Q: The target is a GST C-terminal domain-containing protein from Enterococcaceae: MTTTLLQKVQQKAEDYQKVRFVKAQSAYYRTIFLQDDHFIWPEESYPLEKNRYLLIWLPACPRAQRVAATIDLLGLTDWIEKIELAPHREKVWHFKERFEDAYYLDELFAEKKDAIQPCLYDKKRGEIVTNDQYNLSTLLLQFCRKLEKPTTRNLHPEEIKSQVDQMNGFIFKHVNVQIYRARNAKSPEDKTEEEAKLVQTFQLLDEHLAYYSFLLGVTLTDADLRLFASLLRCPIYYKQFALNCCQLNSYKNLWRYTQEIYKIPDIQKTAKLEQIVETHYRSPHNLEKFGSFYQNETVESTYGDFLEIKREY

The starting design is a 63-residue minibinder: DDDDDEEDFEDLALATLAENGDFDDLDALKSFASERGVTPSELLNFSNLSSFISEFRDWKYDQ

Predicted complex (target, then binder):
């Protein structure tokens, strides 16, 4: 008998569900937001105010895009501003123009420690609120709930909250992280083994999405955003990481699913394809690591089939 | 158990390294920790894994 996606997730449901706590415990500012095993917006320290908070994000980063899309999907654009980092990195990431008196991201962090994006910044206190990107979408939902704002998209419906948490952990381990494990394999034999794990996961997801619009049924959830952000970057992973399994059009339902998610306006606004290409193929740190073979690639040459763009001669 | 702690550490470390584009530095990070007598279990119990990785990045850039 073939194990389904939901059966596979259920087999280790507790392990997948606990990822959110392990990530919170490993983040510099995690203790502020975790109270009695619940994530709570700390309103006394960080009052709910317009024109105060901003998301600092690198558009090429799949985790940052997920959080940026969450702000838009929850209708928080009047409450939380977004500021994009420049697409090129040398030693550290930097702003496109000076932000306050800072140019480099780490200048906003105490002692220049833990300077990791995406992060939420409090302009009034002049400090980072959190850089726990894994849980930031849950924290943003709590922010939205304290505003008593009617949400048009509830990415964590109460009736299926534990299923969302479990699927998030599954996607984190078997897609988000597994891509990098396969890239980092030390030998051809190890790479074959690590890619096979990713192939099995993509097959499982593809079979599931033959029957469901989204991972957990008819409702878009945070789990879909975690999966989508990696799938959108598969053209990069296929070429630059040499991951053959990331030829996403080999998976009929994953291909369709990714295109349908991309067409959601609040998600498409965060899918900065030009910056994804620019960072991966032209940032100095990636040129040093991968060489310049792909430096002339464009959105059309990388994403043309995904976007269904006709080529002209 | 210790095997689960190693895998959990690697997952968290890779995710954190990848946020800055340094995802292939996992082995160097493990060597950095080993040279300082710090185990994966100890790093998972620290409240500051991100801070430890930041120290590693500073060390790496000085090499």
């Amino acid at each position: 008998m073939t194990t389904t996606l939901l059966q596979k997730v259920q087999q280790k449901a507790e392990d997948y569900q606990k990822v959110r706590f392990v990530k919170a415990q490993s983040a510099y500012y995690r203790t502020i937001f975790l109270q009695d095993d619940h994530f709570i917006w700390p309103e006394e320290s960080y009052p709910l105010e317009k024109n105060r908070y901003l998301l600092i994000w690198l558009p090429a980063c799949p985790r940052a895009q997920r959080v940026a899309a969450t702000i838009d999907l929850l209708g928080l654009t009047d409450w939380i501003e977004k500021i994009e980092l420049a697409p090129h990195r040398e030693k550290v990431w930097h702003f496109k123009e000076r932000f306050e008196d800072a140019y480099y991201l780490d200048e906003l962090f105490a002692e220049k420690k833990d300077a990791i994006q995406p992060c939420l910044y409090d302009k009034k206190r002049g400090e980072i609120v959190t850089n726990d990107q894994y849980n930031l979408s849950t924290l943003l939902l709590q922010f939205c709930r304290k505003l008593e704002k009617p949400t048009t998209r509830n990415l964590h419906p109460e009736e299926i909250k534990s299923q969302v948490d479990q699927m998030n952990g599954f996607i984190f381990k078997h897609v988000n992280v597994q891509i990098y494990r396969a890239r980092n394999a030390k030998s051809p034999e190890d790479k074959t083994e690590e890619e096979a794990k990713l192939v099995q996961t993509f097959q499982l997801l593809d079979e599931h999405l033959a029957y469901y619009s989204f991972l957990l049924g008819v409702t878009l959830t945070d789990a879909d955003l975690r999966l989508f952000a990696s799938l959108l970057r598969c053209p990069i992973y296929y070429k630059q990481f040499a991951l053959n399994c990331c030829q996403l059009n080999s998976y009929k339902n994953l291909w369709r699913y990714t295109q349908e998610i991309y067409k959601i306006p609040d998600i498409q606004k965060t899918a900065k394809l030009e910056q994804i290409v620019e960072t991966h193929y032209r940032s100095p740190h990636n040129l040093e690591k991968f060489g310049s073979f792909y430096q002339n690639e464009t959105v059309e040459s990388t994403y043309g089939d995904f976007l269904e763009i006709k080529r002209e001669y | 158990d210790d095997d689960d702690d190693e895998e959990d550490f690697e997952d968290l470390a890779l995710a954190t390294l990848a946020e800055n584009g340094d995802f292939d530095d996992l082995d160097a990070l493990k060597s950095f920790a080993s040279e300082r007598g710090v185990t994966p279990s100890e790093l998972l119990n620290f409240s500051n894994l991100s801070s430890f990785i930041s120290e590693f990045r500073d060390w790496k850039y000085d090499q």

Where does it sit?

A: Its acidic first helix lies against the target's basic Lys173 and Arg181 and hydrophobic Phe172, Val177 and Tyr180. The following loop and helix reach target Arg89, Lys289 and Lys186, and the fourth helix also makes contact. All structures and outcomes here are computed predictions, not laboratory measurements.

Q: With that design as the baseline, what does Ser50Ala do?

A: Binder Ser50, in the fourth helix, hydrogen-bonds to the backbone of target Ser26. Predicted affinity is about the same, so the baseline stays. Alanine rests against target Asp114 instead, suggesting that the original bond contributes little.

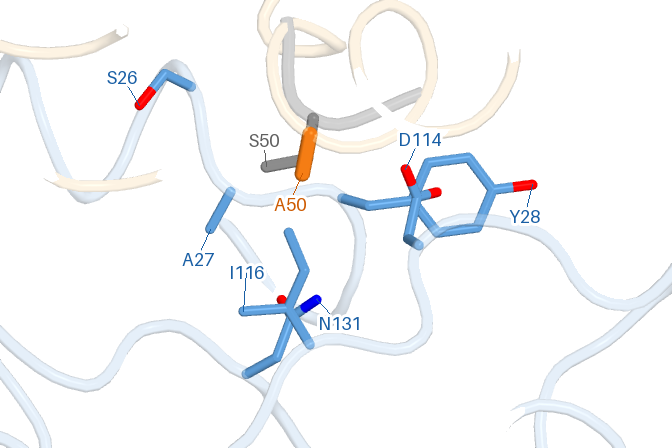
Ser50Ala, with the old side chain gray, the new one orange, and target residues including Ser26 and Asp114 blue. In every panel, a dashed line is a polar contact in that particular model; only those that persist from model to model count as bonds in the text.

Q: What about Glu10Asp?

A: Glu10, in the binder's first helix, forms a salt bridge with target Arg181. The mutation is predicted to diminish binding. Aspartate keeps the charge but only grazes the arginine, probably because it is one carbon shorter.

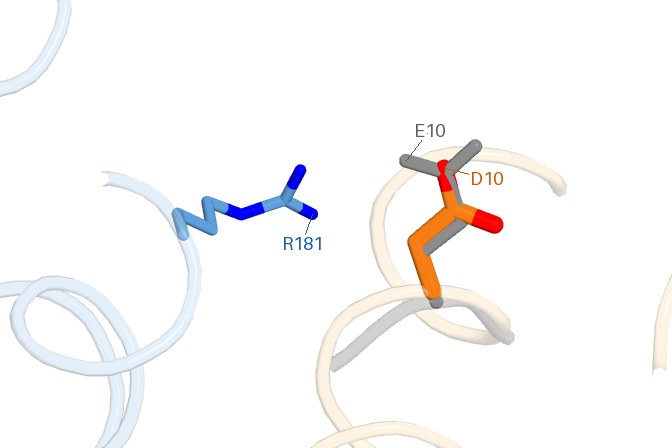
Glu10Asp beside target Arg181.

Q: And Asp27Tyr?

A: Binder Asp27, in the second helix, pairs with target Lys186. The variant scores far below the baseline. It has no reliable modelled placement, so losing the charge pair is only a plausible explanation.

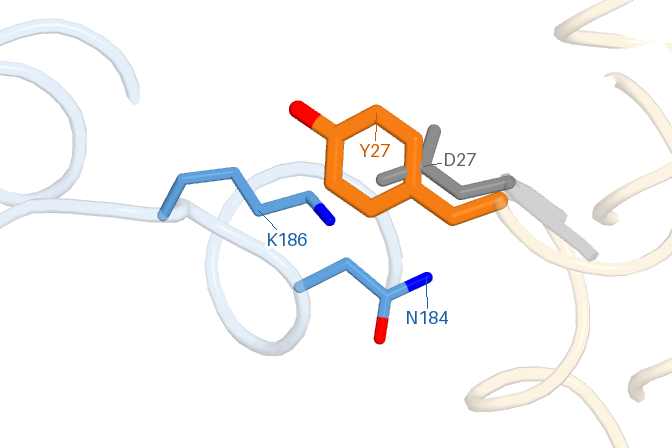
Asp27Tyr laid onto the earlier pose, near target Asn184 and Lys186.

Q: How does Asp22Gln fare?

A: Asp22, in the loop after the binder's first helix, makes a salt bridge with target Arg89. Predicted affinity is lower. Neutral glutamine merely brushes target Lys289, and binder Asn20 loses its hydrogen bond to target Trp93. The charge pair may steady this whole stretch.

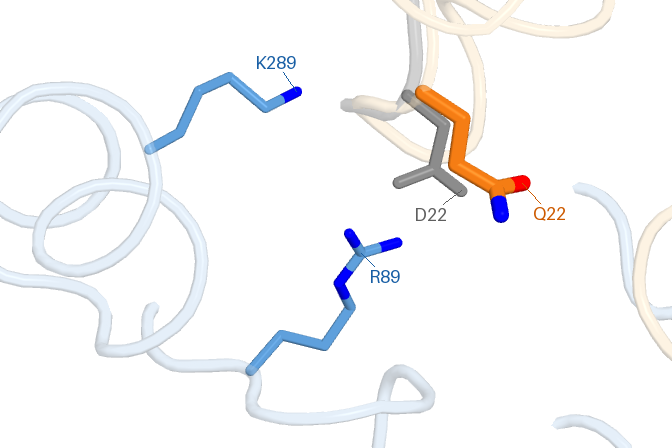
Asp22Gln with target Arg89 and Lys289.

Q: What happens with Ala15Lys?

A: Binder Ala15, in the first helix, sits against target Phe172. This variant is expected to be a much weaker binder. Its pose is uncertain, but a long, charged side chain probably fits poorly where a methyl group meets an aromatic ring.

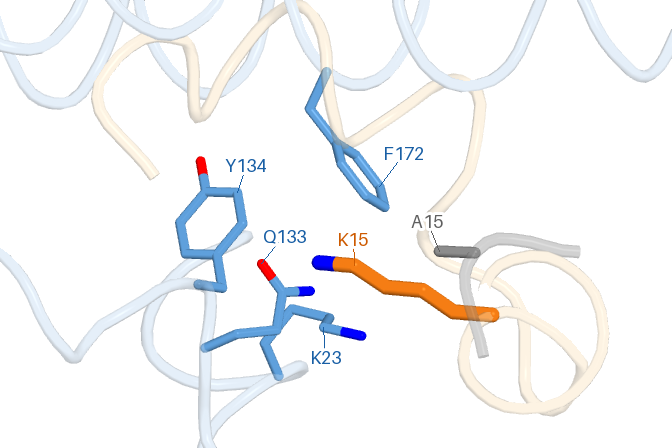
Ala15Lys superimposed on the earlier pose, near target Tyr134 and Phe172.

Q: What about Asp11Arg and Leu49Ile in one round?

A: In the binder's first helix, Asp11 bridges target Lys173 and Arg181 and touches Val177. In its fourth, Leu49 contacts target Ser26. The pair scores below the baseline. Isoleucine keeps that contact, while arginine lies against target Lys173 and Val177 with both bridges gone. Binder Glu7 also loses its bridge to that lysine. Charge repulsion is the likely cause, though neither mutation is tested alone.

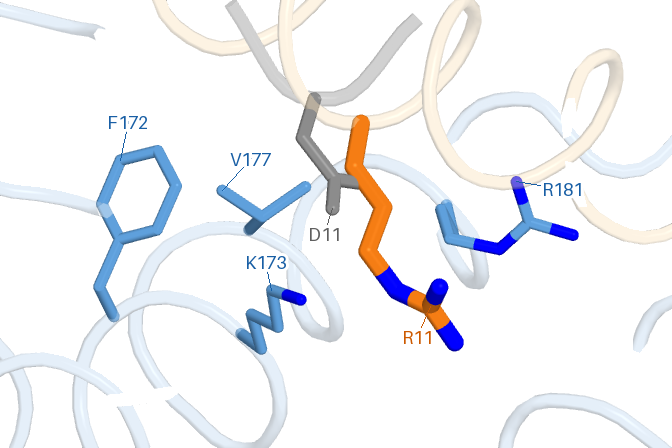
Asp11Arg among target Lys173, Val177 and Arg181.

Q: And Phe23Tyr with Ser47Met?

A: Binder loop residue Phe23 nestles against target Tyr180, Arg183, Phe241 and Phe290, its backbone bonding to Asn184. Binder Ser47, in the fourth helix, skims target Gln25, Ala27 and Arg30. Together the mutations are predicted to boost binding, and both enter the baseline.

Tyrosine keeps the old contacts except Phe290, and methionine only brushes Gln25. Elsewhere, binder Leu44 and Ser51 gain hydrogen bonds to target Gln25 and Asp114 respectively, and binder Glu55 pairs with target Lys113. The binder may settle more snugly, but neither mutation can be credited separately.

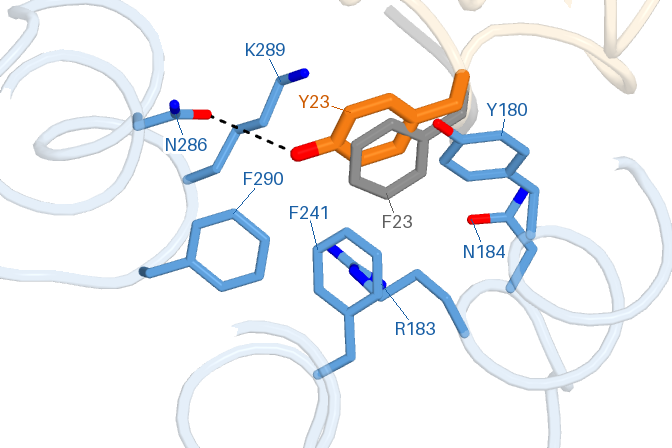
Phe23Tyr among target Tyr180, Arg183, Phe241 and Phe290.

Q: What does Tyr61Glu do?

A: Binder Tyr61, in the fourth helix, leans on target Lys91. A weaker binder is expected. Despite its complementary charge, glutamate hardly reaches the lysine, suggesting that the ring's broad surface is more useful here.

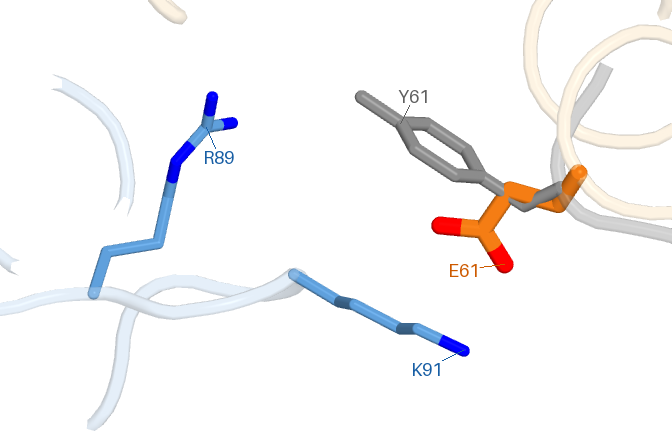
Tyr61Glu near target Arg89 and Lys91.

Q: How about Glu7Tyr with Asp22Arg?

A: Binder Glu7, in the first helix, pairs with target Lys173, as binder Asp22 does with target Arg89. Predicted affinity is far lower. No dependable pose emerges. Removing two acids and placing arginine near arginine probably spoils the charge match, consistent with Asp22Gln, but each mutation's share is unknown.

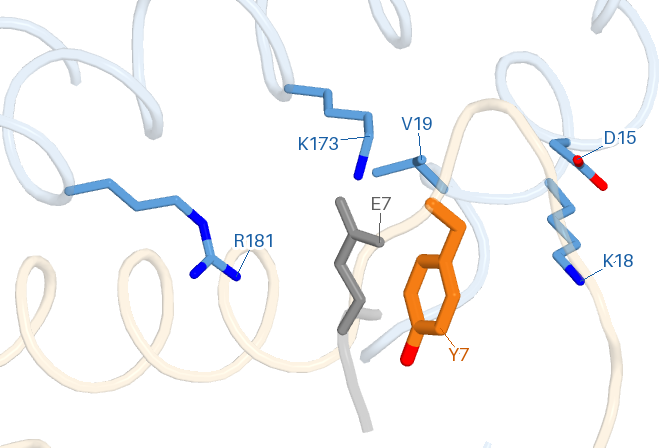
Glu7Tyr laid onto the earlier pose, with target Lys173 and Arg181.

Q: What happens with Asn20Glu?

A: Asn20 ends the binder's first helix, hydrogen-bonding to target Trp93 and, through its own backbone, to target Arg89. The variant scores above the baseline and replaces it. Glutamate retains both bonds and adds, on the target, a salt bridge with Arg63, hydrogen bonds to Gln117 and contact with Ile116. Its reach and charge seem to outweigh the hydrogen bonds lost by its neighbours.

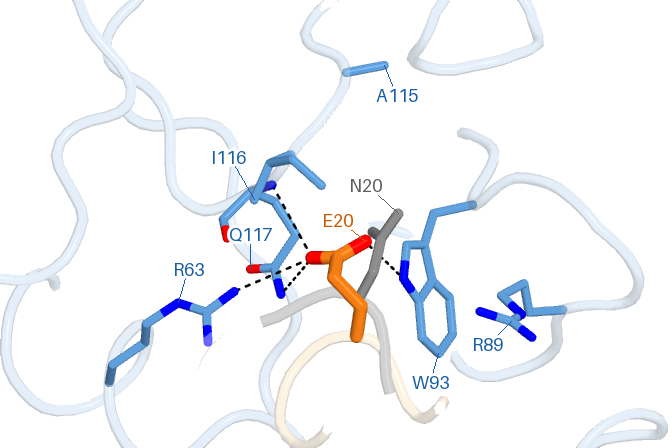
Asn20Glu with target Arg63, Arg89, Trp93 and Gln117.

Q: And a round combining Asp3Glu and Leu43Met?

A: Binder Asp3, in the first helix, has no lasting target contact, and Leu43, in the third, just grazes target Ala24. The variant scores about level with the baseline, so neither mutation is kept. Neither new side chain steadily engages the target, which probably explains why.

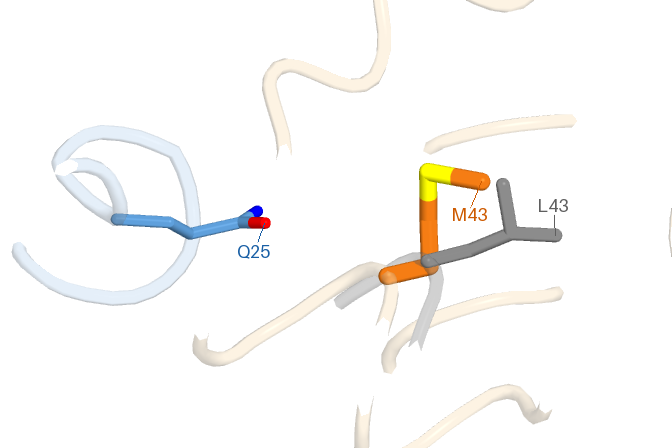
Leu43Met near target Gln25.

Q: How does Ala18Asp fare?

A: Binder Ala18, in the first helix, rests on target Tyr180. The mutation is predicted to diminish binding sharply. Yet aspartate gains a salt bridge with target Arg63 and a hydrogen bond to Tyr180, so its own contacts do not explain the result. Binder Glu19 and Glu20 shift their contacts, the latter losing its backbone bond to target Arg89. Crowding in another acid, and stripping it of water, may cost more than the new bonds return.

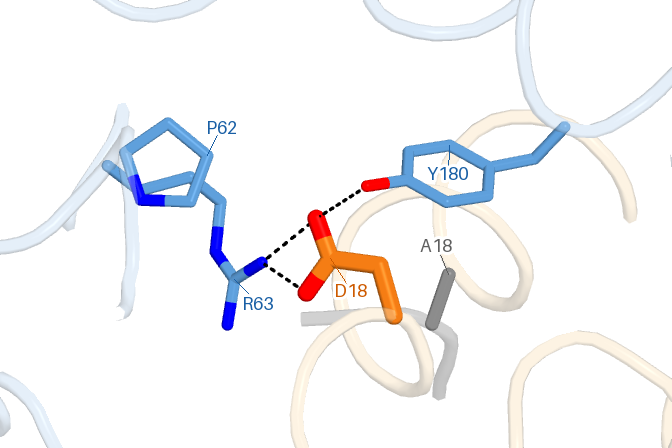
Ala18Asp beside target Pro62, Arg63 and Tyr180.

Q: What about Ser51Lys?

A: Binder Ser51, in the fourth helix, bonds through its backbone to target Asp114. Predicted affinity is essentially unchanged, and serine stays. Lysine touches the aspartate without forming a salt bridge, so a nearby opposite charge apparently is not enough.

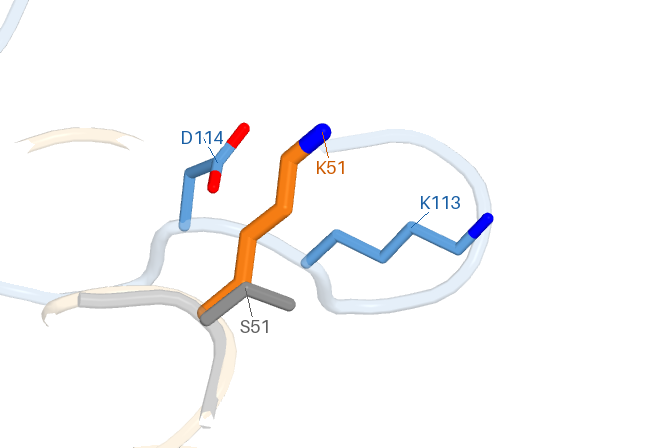
Ser51Lys with target Lys113 and Asp114.

Q: What does Ser50Asn do?

A: In the current baseline, binder Ser50 lies against target Ile116. The variant is expected to be a stronger binder and is kept. Asparagine preserves that contact and hydrogen-bonds to both the backbone and side chain of target Asn131, while binder Phe46 gains contact with target Asp132 and Tyr134. The longer amide probably makes bonds that serine cannot reach and alanine cannot form.

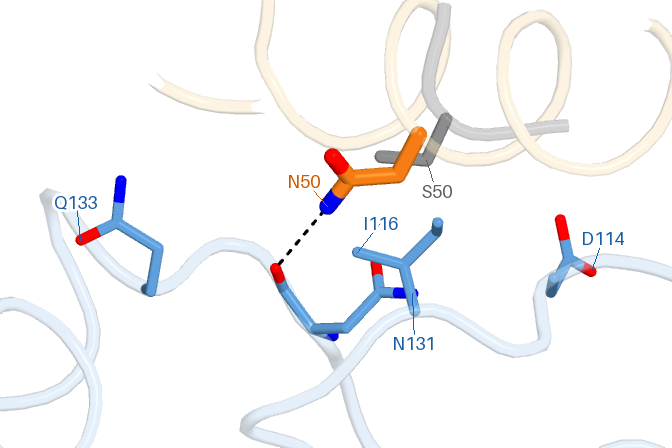
Ser50Asn near target Ile116 and Asn131.

Q: Which design is best overall?

A: The one carrying Asn20Glu, Phe23Tyr, Ser47Met and Ser50Asn, whose predicted affinity is far higher than the starting design's: DDDDDEEDFEDLALATLAEEGDYDDLDALKSFASERGVTPSELLNFMNLNSFISEFRDWKYDQ

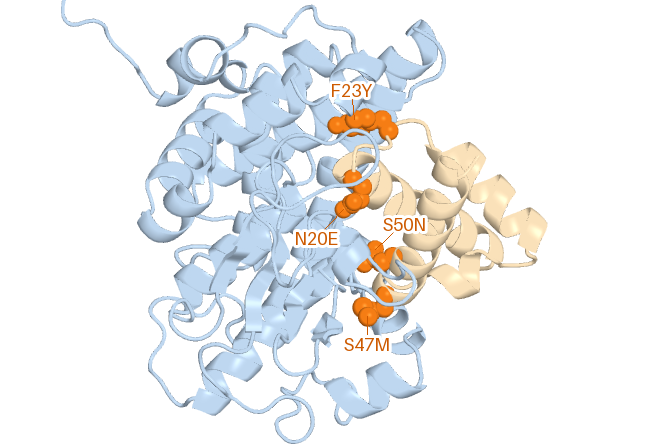
The final complex, with the target pale blue, the binder pale orange and the side chains that differ from the start as orange spheres.

Q: What does this target want from a binder?

A: The predictions favor acids that reach its basic residues. Binder Glu7, Glu10 and Asp11 engage target Lys173 and Arg181, while binder Glu20, Asp22 and Asp27 pair with target Arg63, Arg89 and Lys186 respectively. They also favor small side chains at binder positions 15 and 18, an aromatic ring at 61 and a hydrogen-bonding amide at 50. Binder Tyr23 and Met47 are supported only as a pair. In the final model, the ring meets target Phe241 and Phe290, and the methionine lies against target Tyr29 and Thr130 to Asp132.

The predictions argue against removing or reversing the paired acids' charges, shortening binder Glu10, or putting charged residues in place of binder Ala15, Ala18 or Tyr61. Even on this basic surface, extra negative charge appears to help only where it fits.